Q: What is the target, and where is its site?

A: It is a DarT domain-containing protein from Campylobacterales, possibly just one domain of it. The site is mostly helical, with an adjoining loop, and mixes hydrophobic and positively charged side chains. All structures and binding outcomes here come from computation, not from measurement.

Q: The target sequence is: MDVKAALSQYGIKSVYHFTDKANLPTIQKYGIQSLKNIFNLNIPVQHFGAEELSHMLDERRGLDKYVHLSFVQDHPMYHVAKARGNIIDPIWIELDISVLLEQKTLFCDKVANQTNSHLFDVKGVLKFIDFDSLVYSKDFNTKKEARKAEILVHDFIGTDKIKGIHYGK

The starting minibinder is: MSRVEEMEKALKELEKVSDVLVNIFEAHKAEGTEAIDKVEHLAYWLDYIMDTLRDVIEEEKKQ

Folding the sequences together gives this model.
Amino acid sequence: MDVKAALSQYGIKSVYHFTDKANLPTIQKYGIQSLKNIFNLNIPVQHFGAEELSHMLDERRGLDKYVHLSFVQDHPMYHVAKARGNIIDPIWIELDISVLLEQKTLFCDKVANQTNSHLFDVKGVLKFIDFDSLVYSKDFNTKKEARKAEILVHDFIGTDKIKGIHYGK
Amino acid sequence: MSRVEEMEKALKELEKVSDVLVNIFEAHKAEGTEAIDKVEHLAYWLDYIMDTLRDVIEEEKKQ
């Protein structure tokens, strides 16, 4: 089954990146950059802590080379970022779902920087990610665990992929 | 008690606290108050701590 069509049946028509509103000027100029690009290219990020939590930094595994996204406008790490004060003025950037189909895009069914996480390509998405629980579960812990899934887009996401910005909670 | 066993014991205690926070949130979420919102965020933060401890335990067991 086509991955885009299958996700649409779950009501997933966009993918999402969380950050702080203070970072919008940088995103408008450079797109959404991996942490590696932010660091190596000296990209001026106004509220770096929000991007750091969004990307779940683990340089030893090369995870800093990717922009990390959520399948829905919620992710366990967003709540962690708010609780810790890494996000003060929260926003969600809505992105064209086509980023899933880019050649180097990888996926994880849990938080990617966890020990023993497994990165897979688009062919594994419907096999390994529990979209039924991610979208429909009424059990807090079941939904939370499924929503740990990540999309890992290599290097950056250009501004041409931005469909909208959602402010607040 | 070994270090791994001590960490596993600590994890079980954290799981009990996590269950309490989740139950409080689920019972009261309709109120929509700032206090209940904070309970939800704390439940997620504790979950992150527990996942980190699980990773440490798994790494120690591979020794």
């Amino acid at each position: 089954m086509d991955v885009k069509a299958a996700l649409s049946q779950y009501g997933i028509k966009s993918v999402y990146h969380f950050t702080d509103k203070a970072n919008l000027p940088t995103i408008q100029k450079y797109g959404i950059q991996s942490l590696k690009n932010i660091f190596n290219l000296n990209i001026p990020v106004q509220h770096f802590g929000a991007e750091e939590l969004s990307h779940m930094l683990d340089e030893r595994r090369g995870l800093d080379k990717y922009v990390h996204l959520s399948f829905v406008q919620d992710h366990p790490m967003y709540h962690v970022a708010k609780a810790r004060g890494n996000i003060i003025d929260p926003i969600w950037i809505e992105l064209d779902i086509s980023v899933l189909l880019e050649q180097k895009t990888l996926f994880c069914d849990k938080v990617a920087n966890q020990t023993n996480s497994h990165l897979f390509d688009v062919k594994g998405v419907l096999k390994f990610i529990d979209f039924d629980s991610l979208v429909y579960s009424k059990d807090f812990n079941t939904k939370k665990e499924a929503r740990k899934a990540e999309i890992l887009v290599h290097d950056f996401i250009g501004t041409d992929k931005i469909k909208g910005i959602h402010y607040g909670k | 008690m070994s270090r791994v066993e001590e960490m596993e014991k600590a994890l079980k205690e954290l799981e009990k606290v996590s269950d309490v926070l989740v139950n409080i949130f689920e019972a009261h979420k309709a109120e929509g108050t700032e206090a209940i919102d904070k309970v939800e965020h704390l439940a997620y933060w504790l979950d992150y701590i527990m996942d980190t401890l699980r990773d440490v335990i798994e790494e120690e067991k591979k020794q």

How do they meet?

A: The binder's first helix rests against target F140. Its second runs along the target's stretch from P76 to R84, past K144 and K148, to the loop holding Q114 and T115. Each trial is compared with the reference, the best design so far, which is initially this one.

Q: The first trial is E59V/K62L. Binder E59 hydrogen-bonds to target T115, while binder K62 only grazes that loop. What happens?

A: Computed binding is about level, so the reference stays. V59 leans on target T115 and L62 makes no lasting contact. The lost hydrogen bond may be offset by one that binder D55 gains to T115.

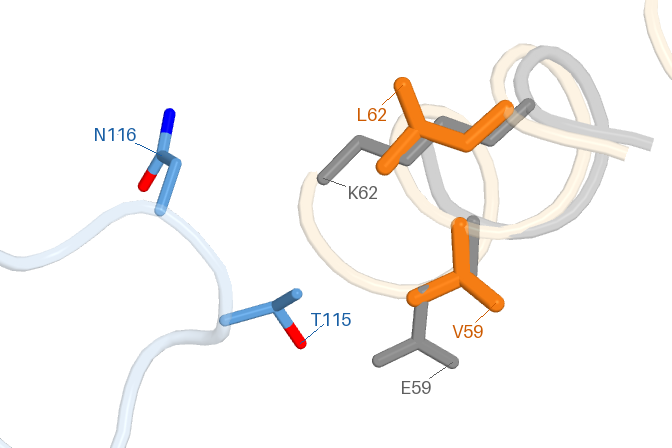
E59V/K62L near target T115 and N116, with old side chains in gray, new ones in orange and target residues in blue. These views use one predicted model apiece and draw its polar contacts as dashes; the text goes by what most predictions agree on, which may be fewer bonds.

Q: What about D47Q/E58H? Binder D47 forms salt bridges with target K144 and K148 but lies near the like-charged E145. Binder E58 hydrogen-bonds to target N116.

A: The prediction hardly moves, and neither is kept. Q47 hydrogen-bonds to target N141 and K144, while H58 just brushes the loop. Shedding repulsion may compensate for losing the salt bridges.

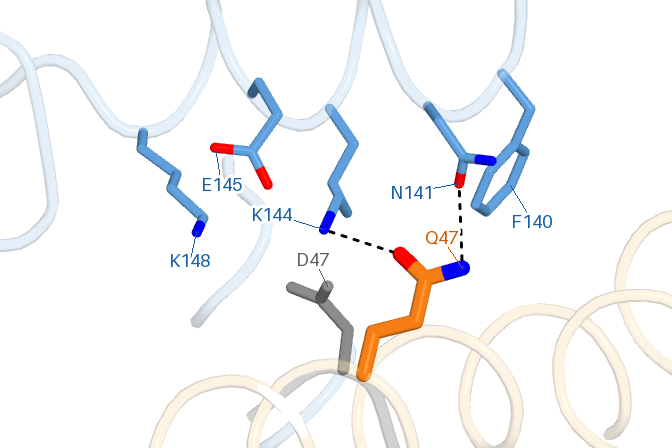
D47Q with target N141, K144, E145 and K148.

Q: Binder Y48 lies against target M77 and V80. How does Y48F fare?

A: It makes little predicted difference and is set aside. F48 touches the same residues, suggesting that the hydroxyl contributes little.

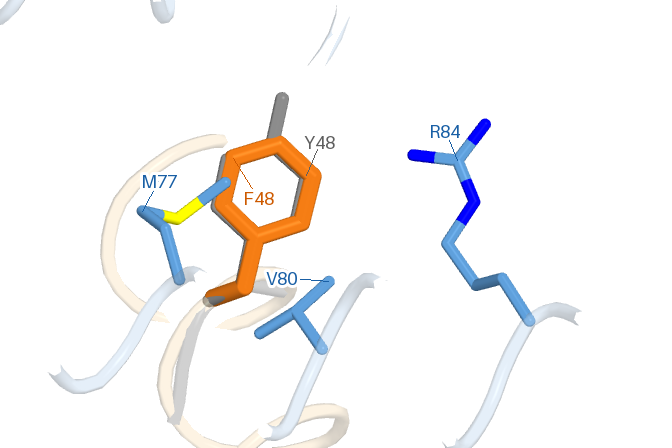
Y48F with target M77, V80 and R84.

Q: Next is H41N/Y44F. Binder H41 hydrogen-bonds to target H79 and touches K82 and A83. Binder Y44 sits among target P76, H79, F140 and K144.

A: The pair is predicted to stabilize the complex and becomes the reference. N41 keeps the hydrogen bond with a smaller side chain, and F44 keeps the same neighbors without a hydroxyl. Trimming may ease the fit, though neither substitution can be credited alone.

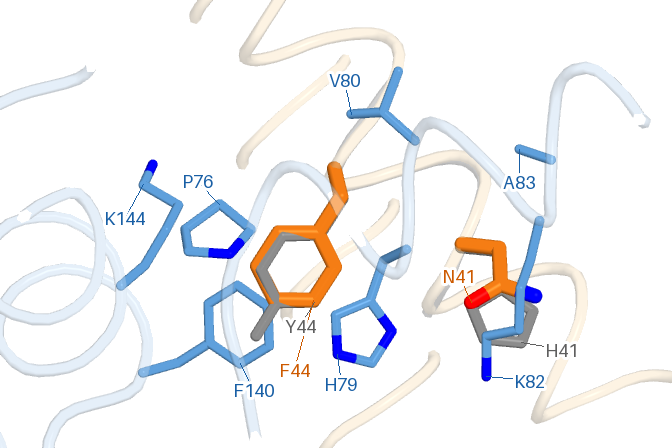
H41N/Y44F with target P76, H79, K82, A83, F140 and K144.

Q: Binder V22 and E26 both rest on target F140. What does V22Q/E26V do?

A: Computed binding goes down, and the pair is dropped. Both new residues still touch target F140, and Q22 adds a hydrogen bond to N141. Binder D55 loses contact with target Q114, but the contacts give no clear explanation.

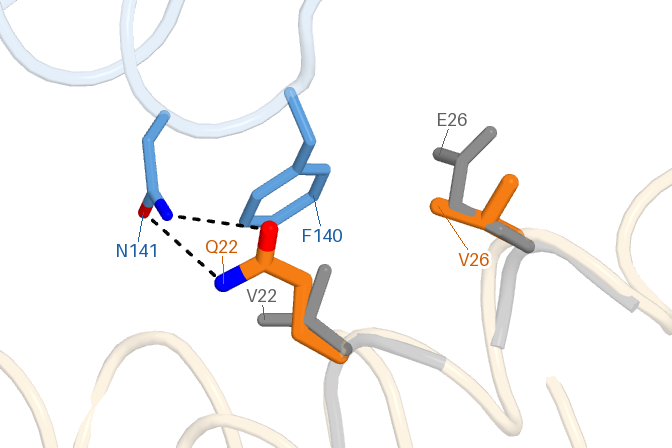
V22Q/E26V with target F140 and N141.

Q: And W45L, where the binder's tryptophan covers target A83 and R84?

A: This substitution is expected to help, and it joins the reference. L45 reaches the same residues, while binder E40 and N41 now nestle against target H79. Leucine probably lets the helix seat more closely than the bulky indole does.

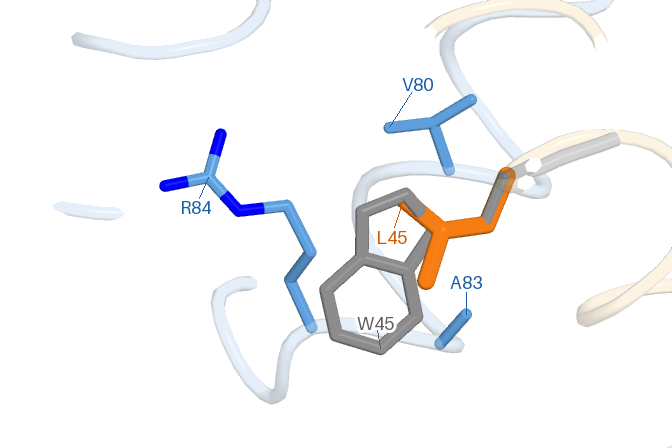
W45L with target V80, A83 and R84.

Q: E26R/E40K reverses two charges. Binder E26 lies on target F140, and binder E40 on target H79. What follows?

A: The design comes out behind in the prediction and is discarded. R26 trades target F140 for a salt bridge with D139, K40 scarcely reaches H79, and binder N41 loses its close fit there. The new ion pair may not repay the lost packing.

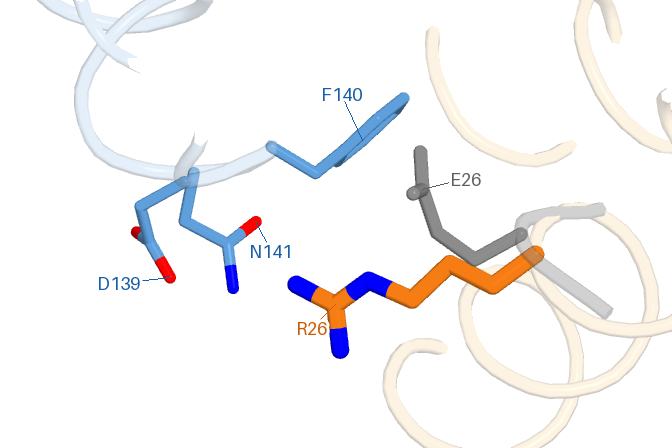
E26R with target D139, F140 and N141.

Q: How about V22T/F44H? Binder V22 touches target F140, and binder F44 sits among target P76, H79, F140 and K144.

A: Predicted binding is essentially unchanged, so the reference stands. Both keep their partners, perhaps because each roughly preserves the old shape. Elsewhere, binder D37 gains a salt bridge to target K169, and binder D51 leaves target Q114.

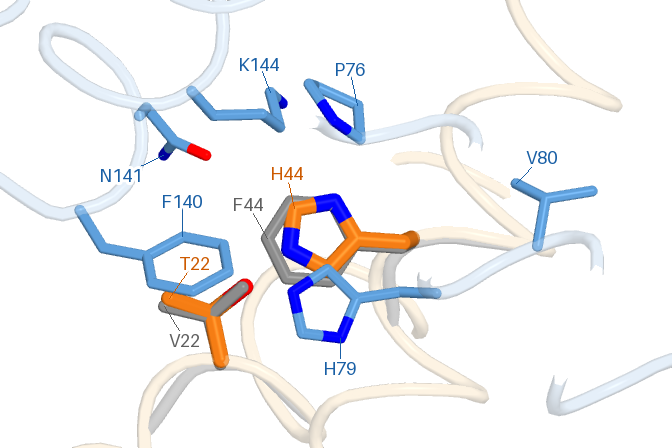
V22T/F44H with target P76, H79, F140 and K144.

Q: Now take F44H/Y48H/V56A. Binder F44 has those same neighbors, binder Y48 meets target M77 and V80, and binder V56 has no regular partner on the target.

A: Computed binding goes up, and all three enter the reference. The histidines retain the old contacts, A56 stays off the interface, and binder A43 now touches target F140. Smaller rings may allow a closer approach, but no substitution is tested alone, and F44H brings no predicted gain when paired with V22T.

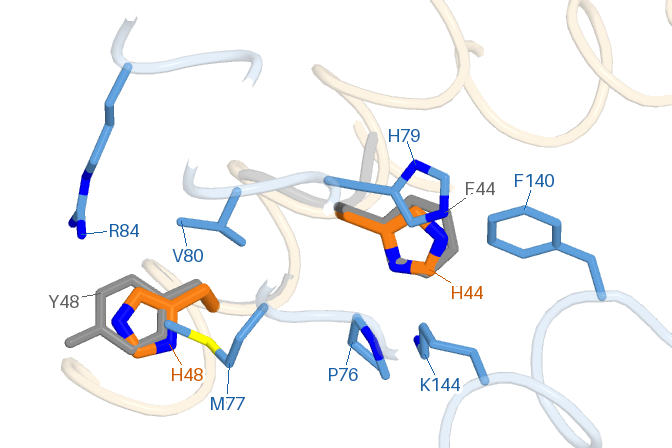
F44H/Y48H with target P76, M77, H79, V80, F140 and K144.

Q: In E40K/N41D/D47E, binder E40 starts against target H79, and binder N41 hydrogen-bonds to it while touching K82 and A83. Binder D47 pairs with target K144 and K148. What is the result?

A: The set is predicted to destabilize the complex and is not kept. K40 still touches target H79. D41 keeps the hydrogen bond and gains a salt bridge to target K82 but leaves A83, and E47 loses K148. Binder E26 and A43 also leave target F140, and binder D51 leaves Q114, suggesting a poorer overall fit.

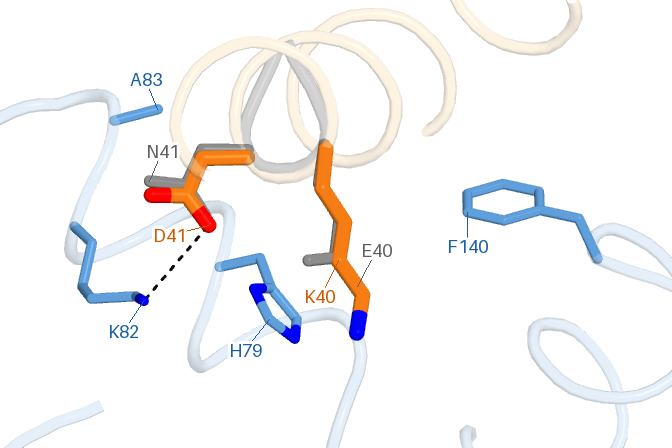
E40K/N41D with target H79, K82 and A83.

Q: What of N41T/H48N/D55F? Binder N41 hydrogen-bonds to target H79, binder H48 covers target M77 and V80, and binder D55 hydrogen-bonds to the backbone of target T115.

A: Together they are expected to hurt, so the reference holds. T41 touches only target A83, N48 gives up M77 while hydrogen-bonding to R84, and F55 merely skims target R60 and T115. Losing the hydrogen bonds to H79 and T115 is a plausible cause.

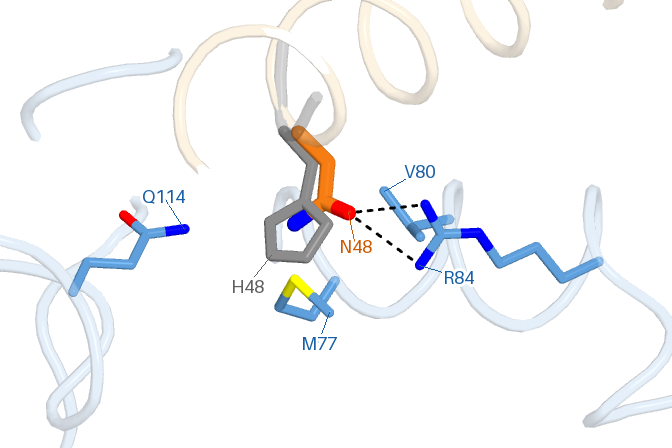
H48N with target M77, V80 and R84.

Q: What does E26M do where binder E26 meets target F140?

A: It ties with the reference in the prediction and is left out. M26 also lies on target F140, so a long side chain may matter more here than its charge.

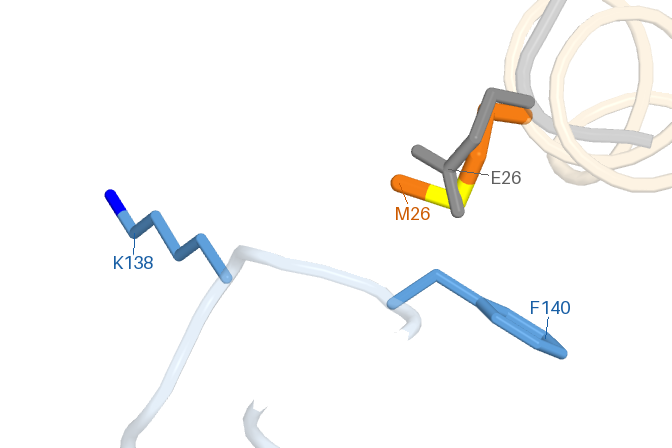
E26M with target K138 and F140.

Q: Consider D37Y/N41T. Binder D37 has no stable target contact, while binder N41 engages target H79, K82 and A83.

A: Computed binding drops, and both are rejected. Y37 hardly reaches target K169, T41 again keeps only A83, and binder L45 loses target R84. Threonine seems too short to reach H79, though it is never tested alone.

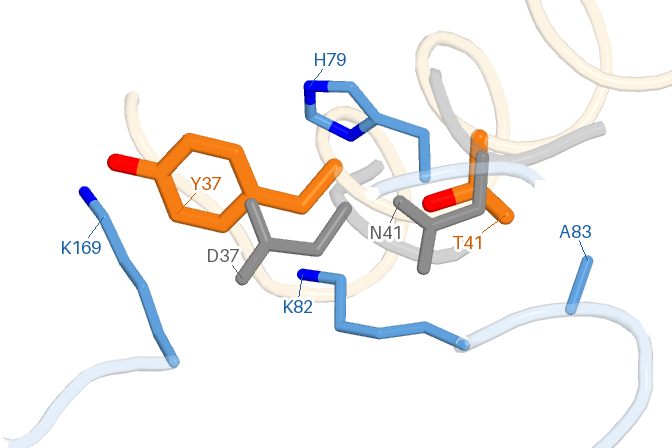
D37Y/N41T with target H79, K82, A83 and K169.

Q: And E26D/L45F? Binder E26 rests on target F140, and binder L45 on target A83 and R84.

A: This pair falls behind in the prediction and is not adopted. The shorter D26 nearly loses target F140, while F45 adds contact with target V80. Either lost reach or added bulk could be responsible.

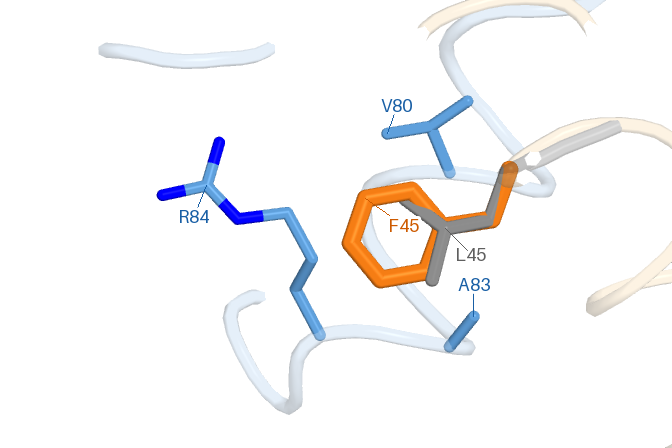
L45F with target V80, A83 and R84.

Q: In L45I/K62R, binder L45 starts on target A83 and R84, and binder K62 has no consistent contact. How does it do?

A: It is predicted to destabilize the complex, leaving the reference in place. I45 adds target V80, R62 only brushes T115 and N116, and binder N41 fits less closely against target H79. Isoleucine's branching near the backbone may disturb the seating, though K62R could contribute.

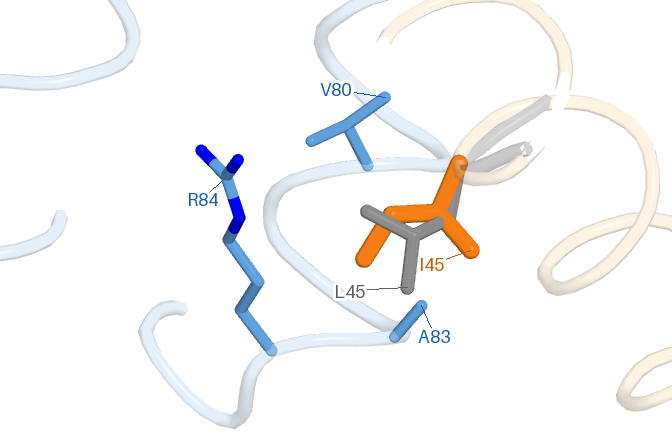
L45I with target V80, A83 and R84.

Q: What about D47N, at the binder aspartate that bridges target K144 and K148 near E145?

A: Computed binding holds steady, and D47 stays. N47 touches target K144 and hydrogen-bonds to K148. As with glutamine, lost attraction and relieved repulsion may roughly cancel.

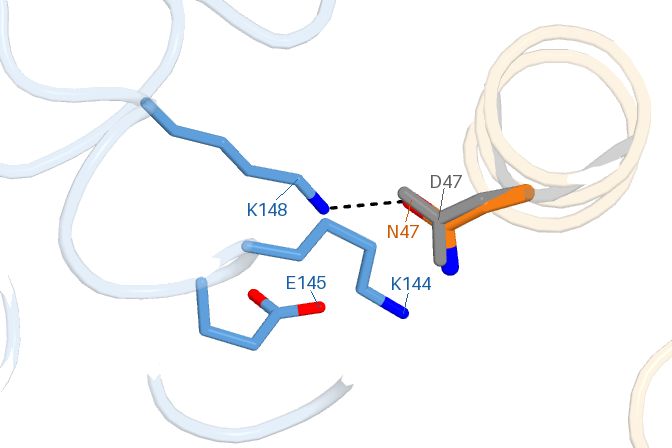
D47N with target K144, E145 and K148.

Q: Then comes N41S/D55Y. Binder N41 hydrogen-bonds to target H79, and binder D55 to the backbone of target T115.

A: The pair is expected to hurt and is dropped. S41 makes only glancing contact with target H79, K82 and A83, and Y55 hydrogen-bonds to target R60 instead of T115. Again, the loss of both original hydrogen bonds may explain it.

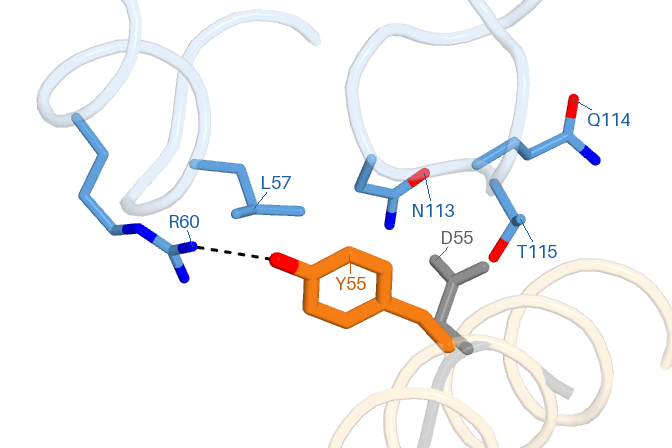
D55Y with target R60, Q114 and T115.

Q: Which design is best overall?

A: The one carrying H41N/Y44H/W45L/Y48H/V56A. It comes out far ahead of the start in the prediction, with a confidently modelled interface.

Its sequence is: MSRVEEMEKALKELEKVSDVLVNIFEAHKAEGTEAIDKVENLAHLLDHIMDTLRDAIEEEKKQ

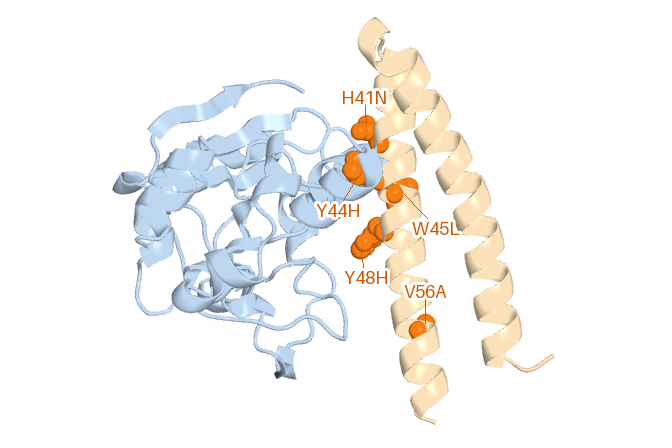
The final complex, with the target in pale blue, the binder in pale orange and side chains that differ from the start as orange spheres.

Q: What does this target want from a binder?

A: The predictions favor compact side chains along the second helix. That means asparagine at binder position 41 to hydrogen-bond with target H79, leucine at 45 against target A83 and R84, and modest rings such as histidine at 44 and 48 over target P76, M77 and V80. Target F140 is best covered by binder V22, F25, A43, the ring at 44 and a long residue at 26, either glutamate or methionine.

Binder D47 and D51 pair with the target's lysines, though a neutral amide serves about as well at 47, and binder D55 holds the T115 backbone. Binder positions 58 and 59 appear tolerant.

The predictions disfavor tryptophan at binder position 45. With less certainty, because these come in combinations, they also disfavor phenylalanine or isoleucine there, serine, threonine or aspartate at 41, lysine at 40, arginine or short residues at 26, and aromatics at 55. An extra salt bridge or hydrogen bond does not reliably raise computed binding, especially when it costs existing packing.